# Mutating a minibinder against a flagellar FlbD family protein

The target is a flagellar FlbD family protein from Halanaerobium, or possibly one domain of it.

Target sequence: MIKLTRTSGKEFILNADLIVEVQETPDTVISLTNGKKLLVKDSADDIINKVIGYRQEIMTGICRTGERS

Starting binder, the first parent: SPRAKAVKALMAVSKDLLENGSGSARALRMAYNAHASPAFHILNAMMIEAKRQGKSDKVIKKIDKLDDKLNDILVPLFDKIERMAKAEAHQ

Here is the predicted structure of the unmutated complex.
């Protein structure tokens, strides 16, 4: 899960698994698998960094679960 | 509907985590992800199916409202976990 900010200033949670694409024209538009488009204040680079951070957090959890002690 | 009931049940667990959740930031984040991820996937599937079936704007808005209600719980829960993680990293 990542936290983003709508252009209105309202924060919301997005499941990164549902993202199809991110475009800047010049506003950031996120297209979801359900056909919704979200207009956000976050830059495309901000979103990428948040997704990487989230996925690294999950990967650390997987590696910790018993491969090394 | 069964899917709406499932989403509401996952929302109730997330609300309990917000109000009563304790332990480490990591443990709370794992519980958060375990409930939030399937809730978003169910809502996503509900929307896809409603659009494919040509459901009215009223049905679409109901699904959007349920998504908004989920976010009303998940945003403050995300912030709680982030505050806990920051406190743990500081000490």
């Amino acid at each position: 899960m990542i936290k983003l900010t709508r252009t209105s200033g309202k924060e919301f949670i997005l499941n990164a698994d549902l993202i199809v694409e991110v475009q800047e024209t010049p506003d950031t538009v996120i297209s979801l698998t359900n056909g919704k488009k979200l207009l956000v204040k976050d830059s495309a680079d901000d979103i990428i960094n948040k997704v990487i951070g989230y996925r690294q957090e999950i990967m650390t959890g997987i590696c910790r679960t018993g491969e090394r002690s | 509907s069964p899917r709406a009931k499932a989403v509401k049940a996952l929302m109730a667990v997330s609300k309990d985590l917000l109000e009563n959740g304790s332990g480490s930031a990591r443990a709370l984040r794992m519980a958060y992800n375990a409930h939030a991820s399937p809730a978003f996937h169910i809502l996503n599937a509900m929307m896809i199916e409603a659009k494919r079936q040509g459901k009215s704007d009223k049905v679409i808005k109901k699904i959007d409202k349920l998504d908004d209600k989920l976010n009303d719980i998940l945003v403050p829960l995300f912030d709680k976990i982030e505050r806990m993680a920051k406190a743990e990293a500081h000490q």

All structures and binding effects described here are computed predictions, not experimental findings.

## 1. F40L

Binder Phe40 rests against target Met1, Ile13 and Asn15. What happens with leucine in its place?

Result: The variant ranks lower than the parent and is dropped. Leu40 keeps Met1 and Asn15 but loses Ile13, and binder Ala36 and Arg26 lose contacts too. The ring probably covers this patch more fully.

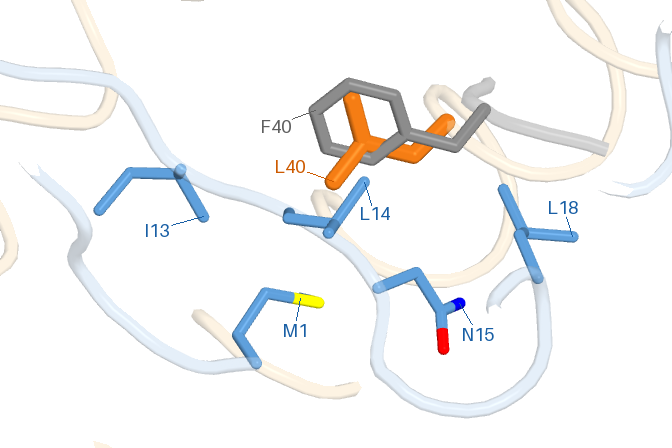
F40L near target Met1, Ile13 and Asn15, with the old side chain gray, the new one orange and target residues blue. In every panel, a dashed line is a polar contact in that particular model; some don't hold up in repeat predictions, and the text doesn't count them.

## 2. N44Y+K51Y+F78M

Binder Asn44 hydrogen-bonds to target Thr33 and Asn34, Lys51 bonds to the Asn34 backbone, and Phe78 touches target Lys3 and Ile13. How does replacing all three fare?

Result: It comes out far behind in the prediction, so the parent stays. The model cannot place the binder reliably, and no single mutation can be blamed.

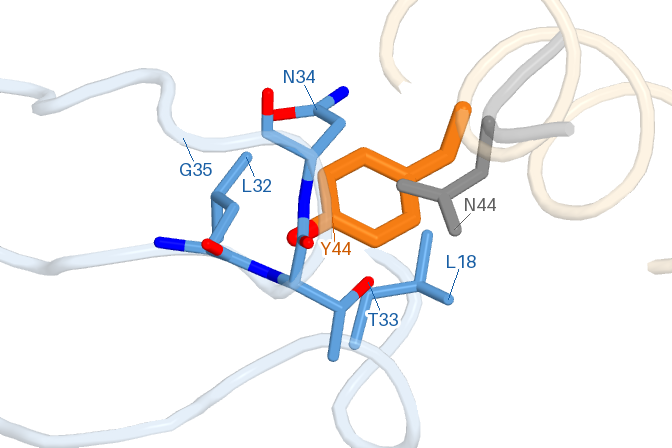
N44Y, laid onto the parent's pose, beside target Leu18, Thr33 and Asn34.

## 3. R29E

Binder Arg29 forms a salt bridge with Glu57 on a target helix. What does reversing its charge do?

Result: The variant is predicted to bind more weakly, and Arg29 stays. Glu29 puts a negative charge near Glu57, likely turning attraction into repulsion.

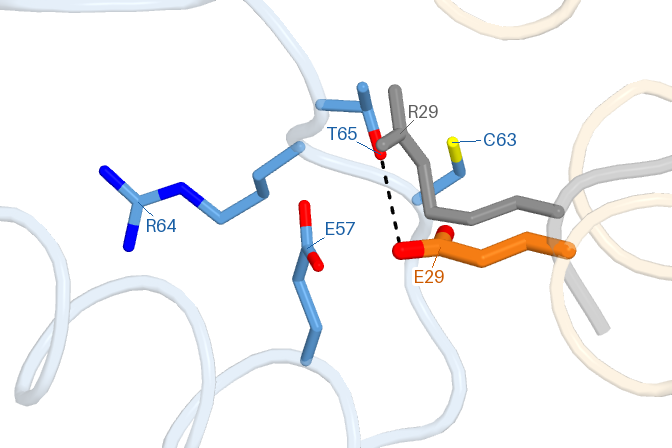
R29E near target Glu57 and Arg64.

## 4. H41R+N71Q+F78W

Binder His41 touches target Asp17, Asn71 contacts target Phe12 and hydrogen-bonds to the Ile13 backbone, and Phe78 meets target Lys3 and Ile13. What follows from enlarging all three?

Result: This variant ranks higher and becomes the parent. Arg41 adds a salt bridge to Asp17, Gln71 preserves the old contacts, and Trp78 also reaches target Met1 and Ile2. Binder Glu82 gains a salt bridge to Lys3. Charge pairing and a broader ring may both help, but their shares cannot be separated.

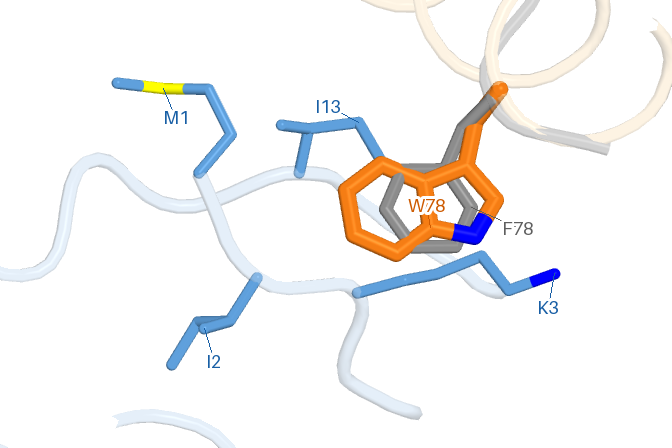
F78W beside target Met1, Ile2, Lys3 and Ile13.

## 5. R26Q+F40I+N44M

Binder Arg26 contacts target Thr60 and Arg64, Phe40 covers target Met1, Ile13 and Asn15, and Asn44 bonds to target Thr33 and Asn34. How do these mutations compare with the new parent?

Result: By the model, the variant is far less likely to bind, and it is discarded. No dependable binding arrangement emerges, so contacts cannot explain the drop.

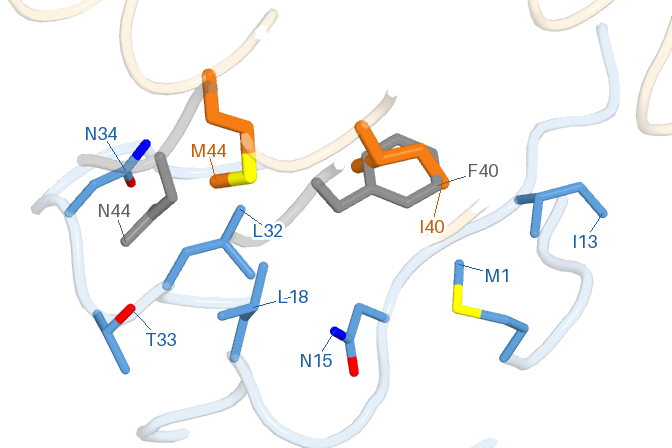
N44M and F40I with target Met1, Ile13, Thr33 and Asn34.

## 6. A36M

Binder Ala36, on helix 2, sits against target Met1. What does a longer hydrophobic side chain do here?

Result: A much weaker binder is expected, so alanine remains. Despite its size, Met36 only grazes Met1, which suggests there is room for little more than a methyl group.

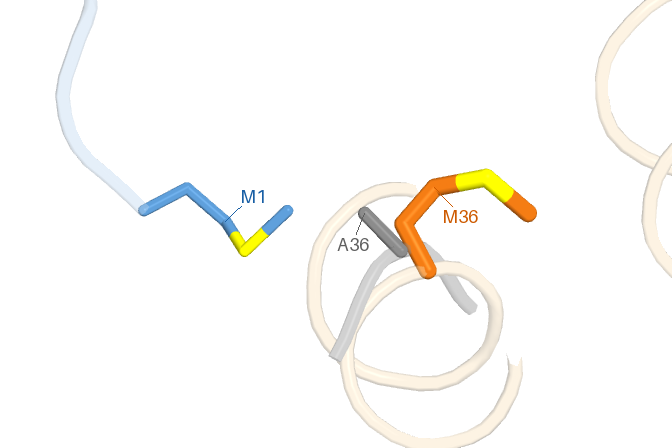
A36M next to target Met1.

## 7. A36T+F40V+E82V

Binder Ala36 and Phe40 share target Met1, Phe40 also meets target Ile13 and Asn15, and Glu82 pairs with target Lys3. What if all three become beta-branched residues?

Result: The variant ranks far lower and is set aside. Thr36 hardly meets Met1, Val40 retains only Met1, and Val82 has no lasting contact. Binder Ser37 also loses both hydrogen bonds to Asn15. Any of these losses could contribute.

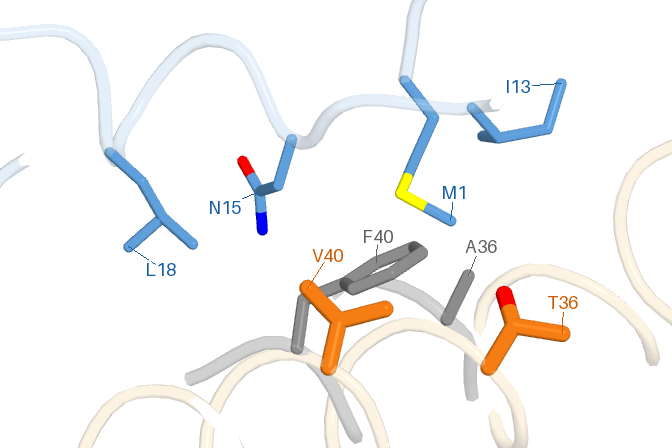
F40V and A36T near target Met1, Ile13 and Asn15.

## 8. V75T

Binder Val75, on helix 3, lies along the target strand at Glu11, Phe12 and Ile13. Does swapping one methyl for a hydroxyl matter?

Result: Predicted binding is much weaker, and Val75 is kept. Thr75 only brushes those three residues. Because the two side chains are similar in shape, the likely cost is putting a polar group into a nonpolar contact.

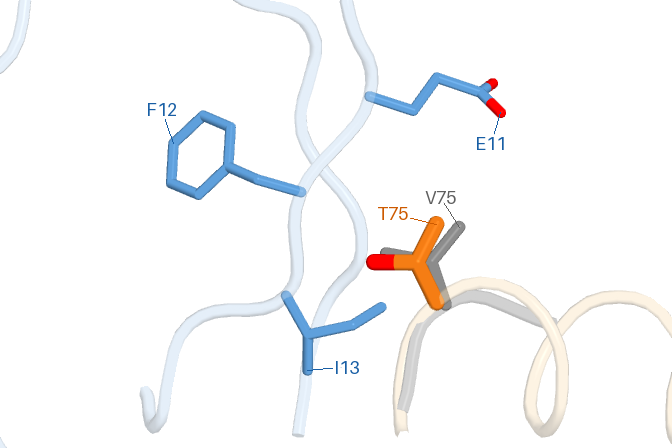
V75T against target Glu11, Phe12 and Ile13.

## 9. R26V+Y32W+A36F

Binder Arg26 reaches target Thr60 and Arg64, while Tyr32 and Ala36 both touch target Met1. What comes of a valine and two large aromatics?

Result: The prediction puts this variant far behind, leaving the parent in place. Trp32 adds target Ile13, but Val26 makes no steady contact, Phe36 scarcely meets Met1, and binder Ser37 loses its backbone hydrogen bond to target Asn15. Crowding around Met1 is plausible, as with A36M.

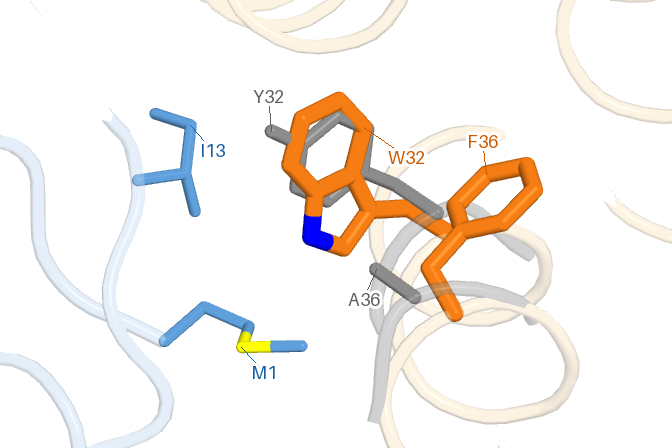
Y32W and A36F beside target Met1 and Ile13.

## 10. F40V

Binder Phe40 spans target Met1, Ile13 and Asn15. How does valine fare as the only mutation?

Result: It ranks far lower, so Phe40 stays. Val40 reaches only Met1, and binder Arg29, Ala36 and Ser37 each lose a contact. Valine is shorter than leucine and probably leaves more of the patch uncovered.

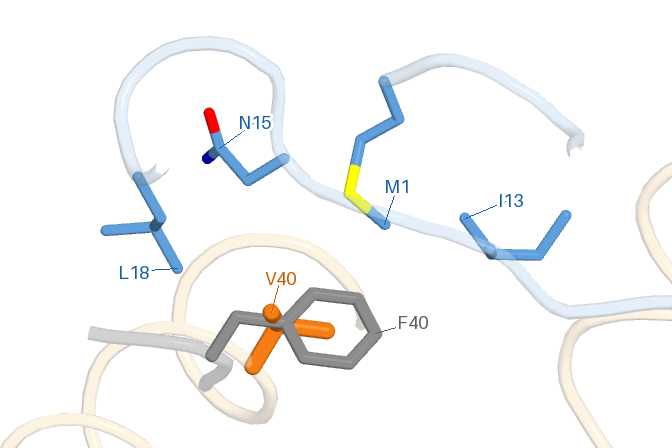
F40V with target Met1, Ile13, Asn15 and Leu18.

## 11. S37M+N44Y+K51Q

Binder Ser37 hydrogen-bonds to target Asn15, while Asn44 and Lys51 hold the target loop at Thr33 and Asn34. What happens when these polar residues change?

Result: The variant is predicted to bind far more weakly and is not kept. Met37 trades Asn15 for target Met1, and Gln51 nearly loses Asn34. Tyr44 still hydrogen-bonds to the loop, so the other two mutations may matter more, though none is isolated.

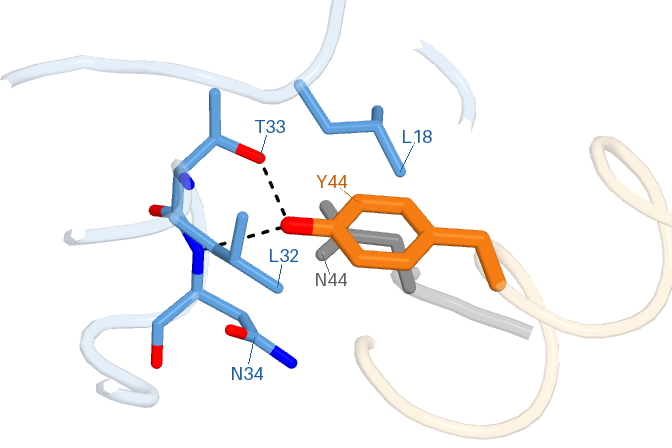
N44Y among target Leu18, Leu32, Thr33 and Asn34.

## 12. A36T+S37A+R41K

Binder Ala36 touches target Met1, Ser37 bonds twice to target Asn15, and Arg41 pairs with target Asp17. How do three chemically modest swaps fare?

Result: Together they come out behind in the prediction, and the parent stands. Thr36 keeps Met1 and Lys41 keeps the salt bridge, but Ala37 retains only the backbone bond. The missing serine hydroxyl is one possible cause.

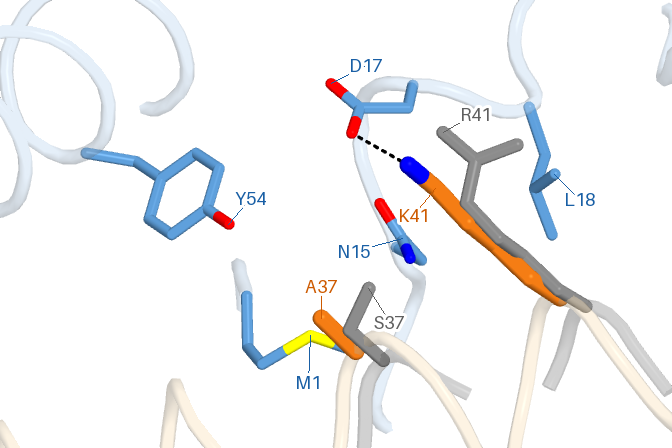
R41K and S37A near target Asn15 and Asp17.

## 13. R29H

Binder Arg29 lies against target Glu57 and pairs with its charge. What does histidine do here?

Result: The model rates this variant less likely to bind, so arginine remains. His29 makes little contact with Glu57. Shorter and mostly uncharged, it is probably a poor substitute in the salt bridge.

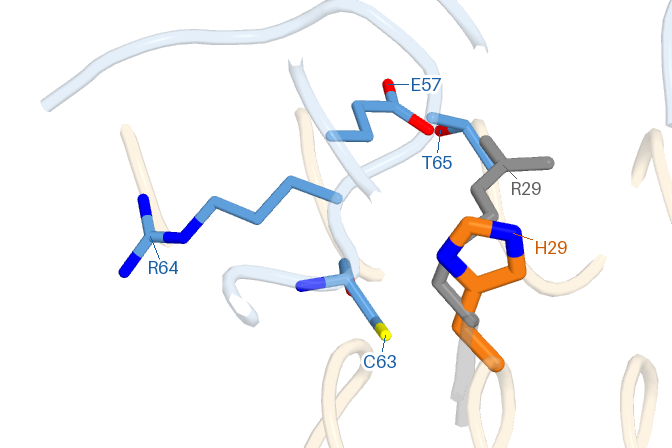
R29H near target Glu57 and Arg64.

## 14. Y32F

Binder Tyr32 leans on target Met1. What is the effect of removing its hydroxyl?

Result: The variant is predicted to bind more tightly and becomes the parent. Phe32 keeps Met1 and adds target Ile13. The plain ring likely settles more easily against these two nonpolar side chains.

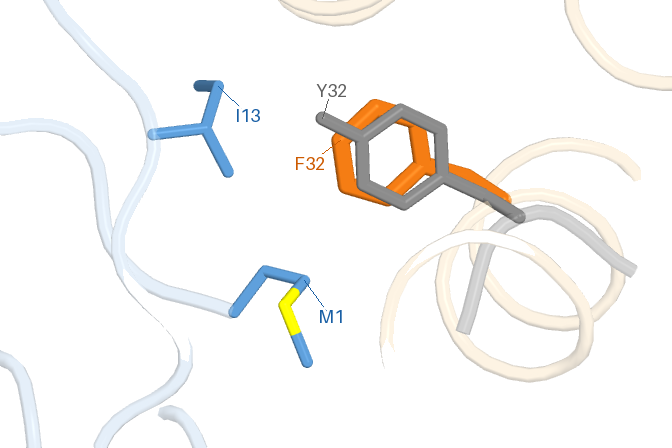
Y32F beside target Met1 and Ile13.

## 15. F32W

Binder Phe32 now contacts target Met1 and Ile13. How does a larger ring compare?

Result: It ranks far lower, and Phe32 is retained. Trp32 touches the same pair, but binder Ser37 and Phe40 both lose hold of target Asn15. The extra bulk may shift helix 2 away from that residue.

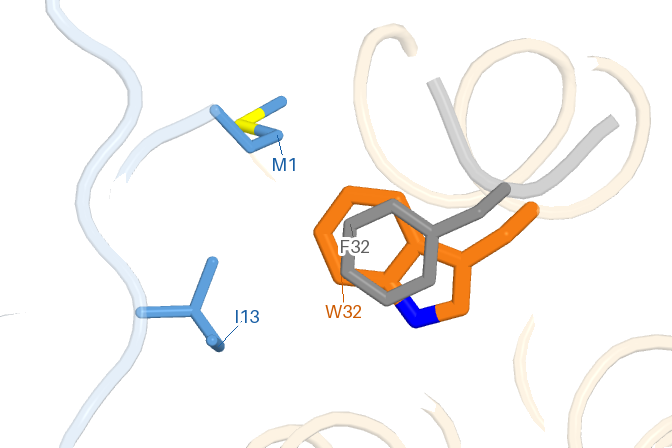
F32W beside target Met1 and Ile13.

## 16. R29N+F40L+W78F

Binder Arg29 pairs with target Glu57, Phe40 covers target Met1, Ile13 and Asn15, and Trp78 spans target Met1, Ile2, Lys3 and Ile13. What if all three shrink?

Result: The variant ranks about level with the parent, which stays. Asn29 hydrogen-bonds to Glu57 and touches target Cys63, while binder Arg26 gains a hydrogen bond to the backbone of target Gly61. Leu40 loses Met1, Phe78 loses Met1 and Ile2, and binder Phe32 loses Ile13. The new contacts may offset the reduced packing.

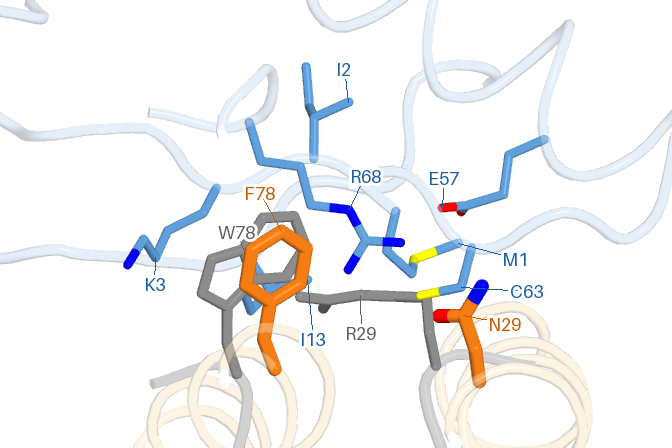
W78F and R29N with target Met1, Lys3, Ile13, Glu57 and Cys63.

## The best design and what the target wants

The best design carries Y32F+H41R+N71Q+F78W. It ranks far higher than the starting binder, and its interface is predicted with confidence.

Final sequence: SPRAKAVKALMAVSKDLLENGSGSARALRMAFNAHASPAFRILNAMMIEAKRQGKSDKVIKKIDKLDDKLQDILVPLWDKIERMAKAEAHQ

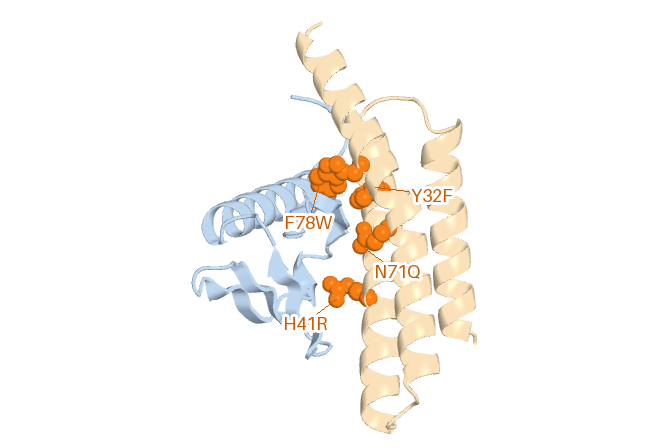
The final complex, with the target pale blue, the binder pale orange and side chains that differ from the start as orange spheres.

The predictions favor closely fitted nonpolar cover over target Met1 and Ile13, supplied by binder Phe32, Ala36, Phe40, Leu74, Val75 and Trp78. Size matters in both directions: phenylalanine does best at 32, position 36 suits a small residue, and 40 suits a large one. Leucine at 40 ranks lower alone but is tolerated in one combination.

Around this core, they favor matched polar partners. Binder Arg29 and Arg41 pair with target Glu57 and Asp17, and Ser37 bonds to target Asn15. Binder Asn44 and Lys51 hold the target loop at Thr33 and Asn34, and Gln71 bonds to the backbone of target Ile13. The gain from Arg41, Gln71 and Trp78 is shown only for the three together.

On the binder, the predictions argue against bulk at 36, tryptophan at 32, valine at 40, a hydroxyl at 75, and glutamate or histidine at 29. Variants that lose a Ser37 hydrogen bond to target Asn15 consistently rank lower, even when the mutation lies elsewhere.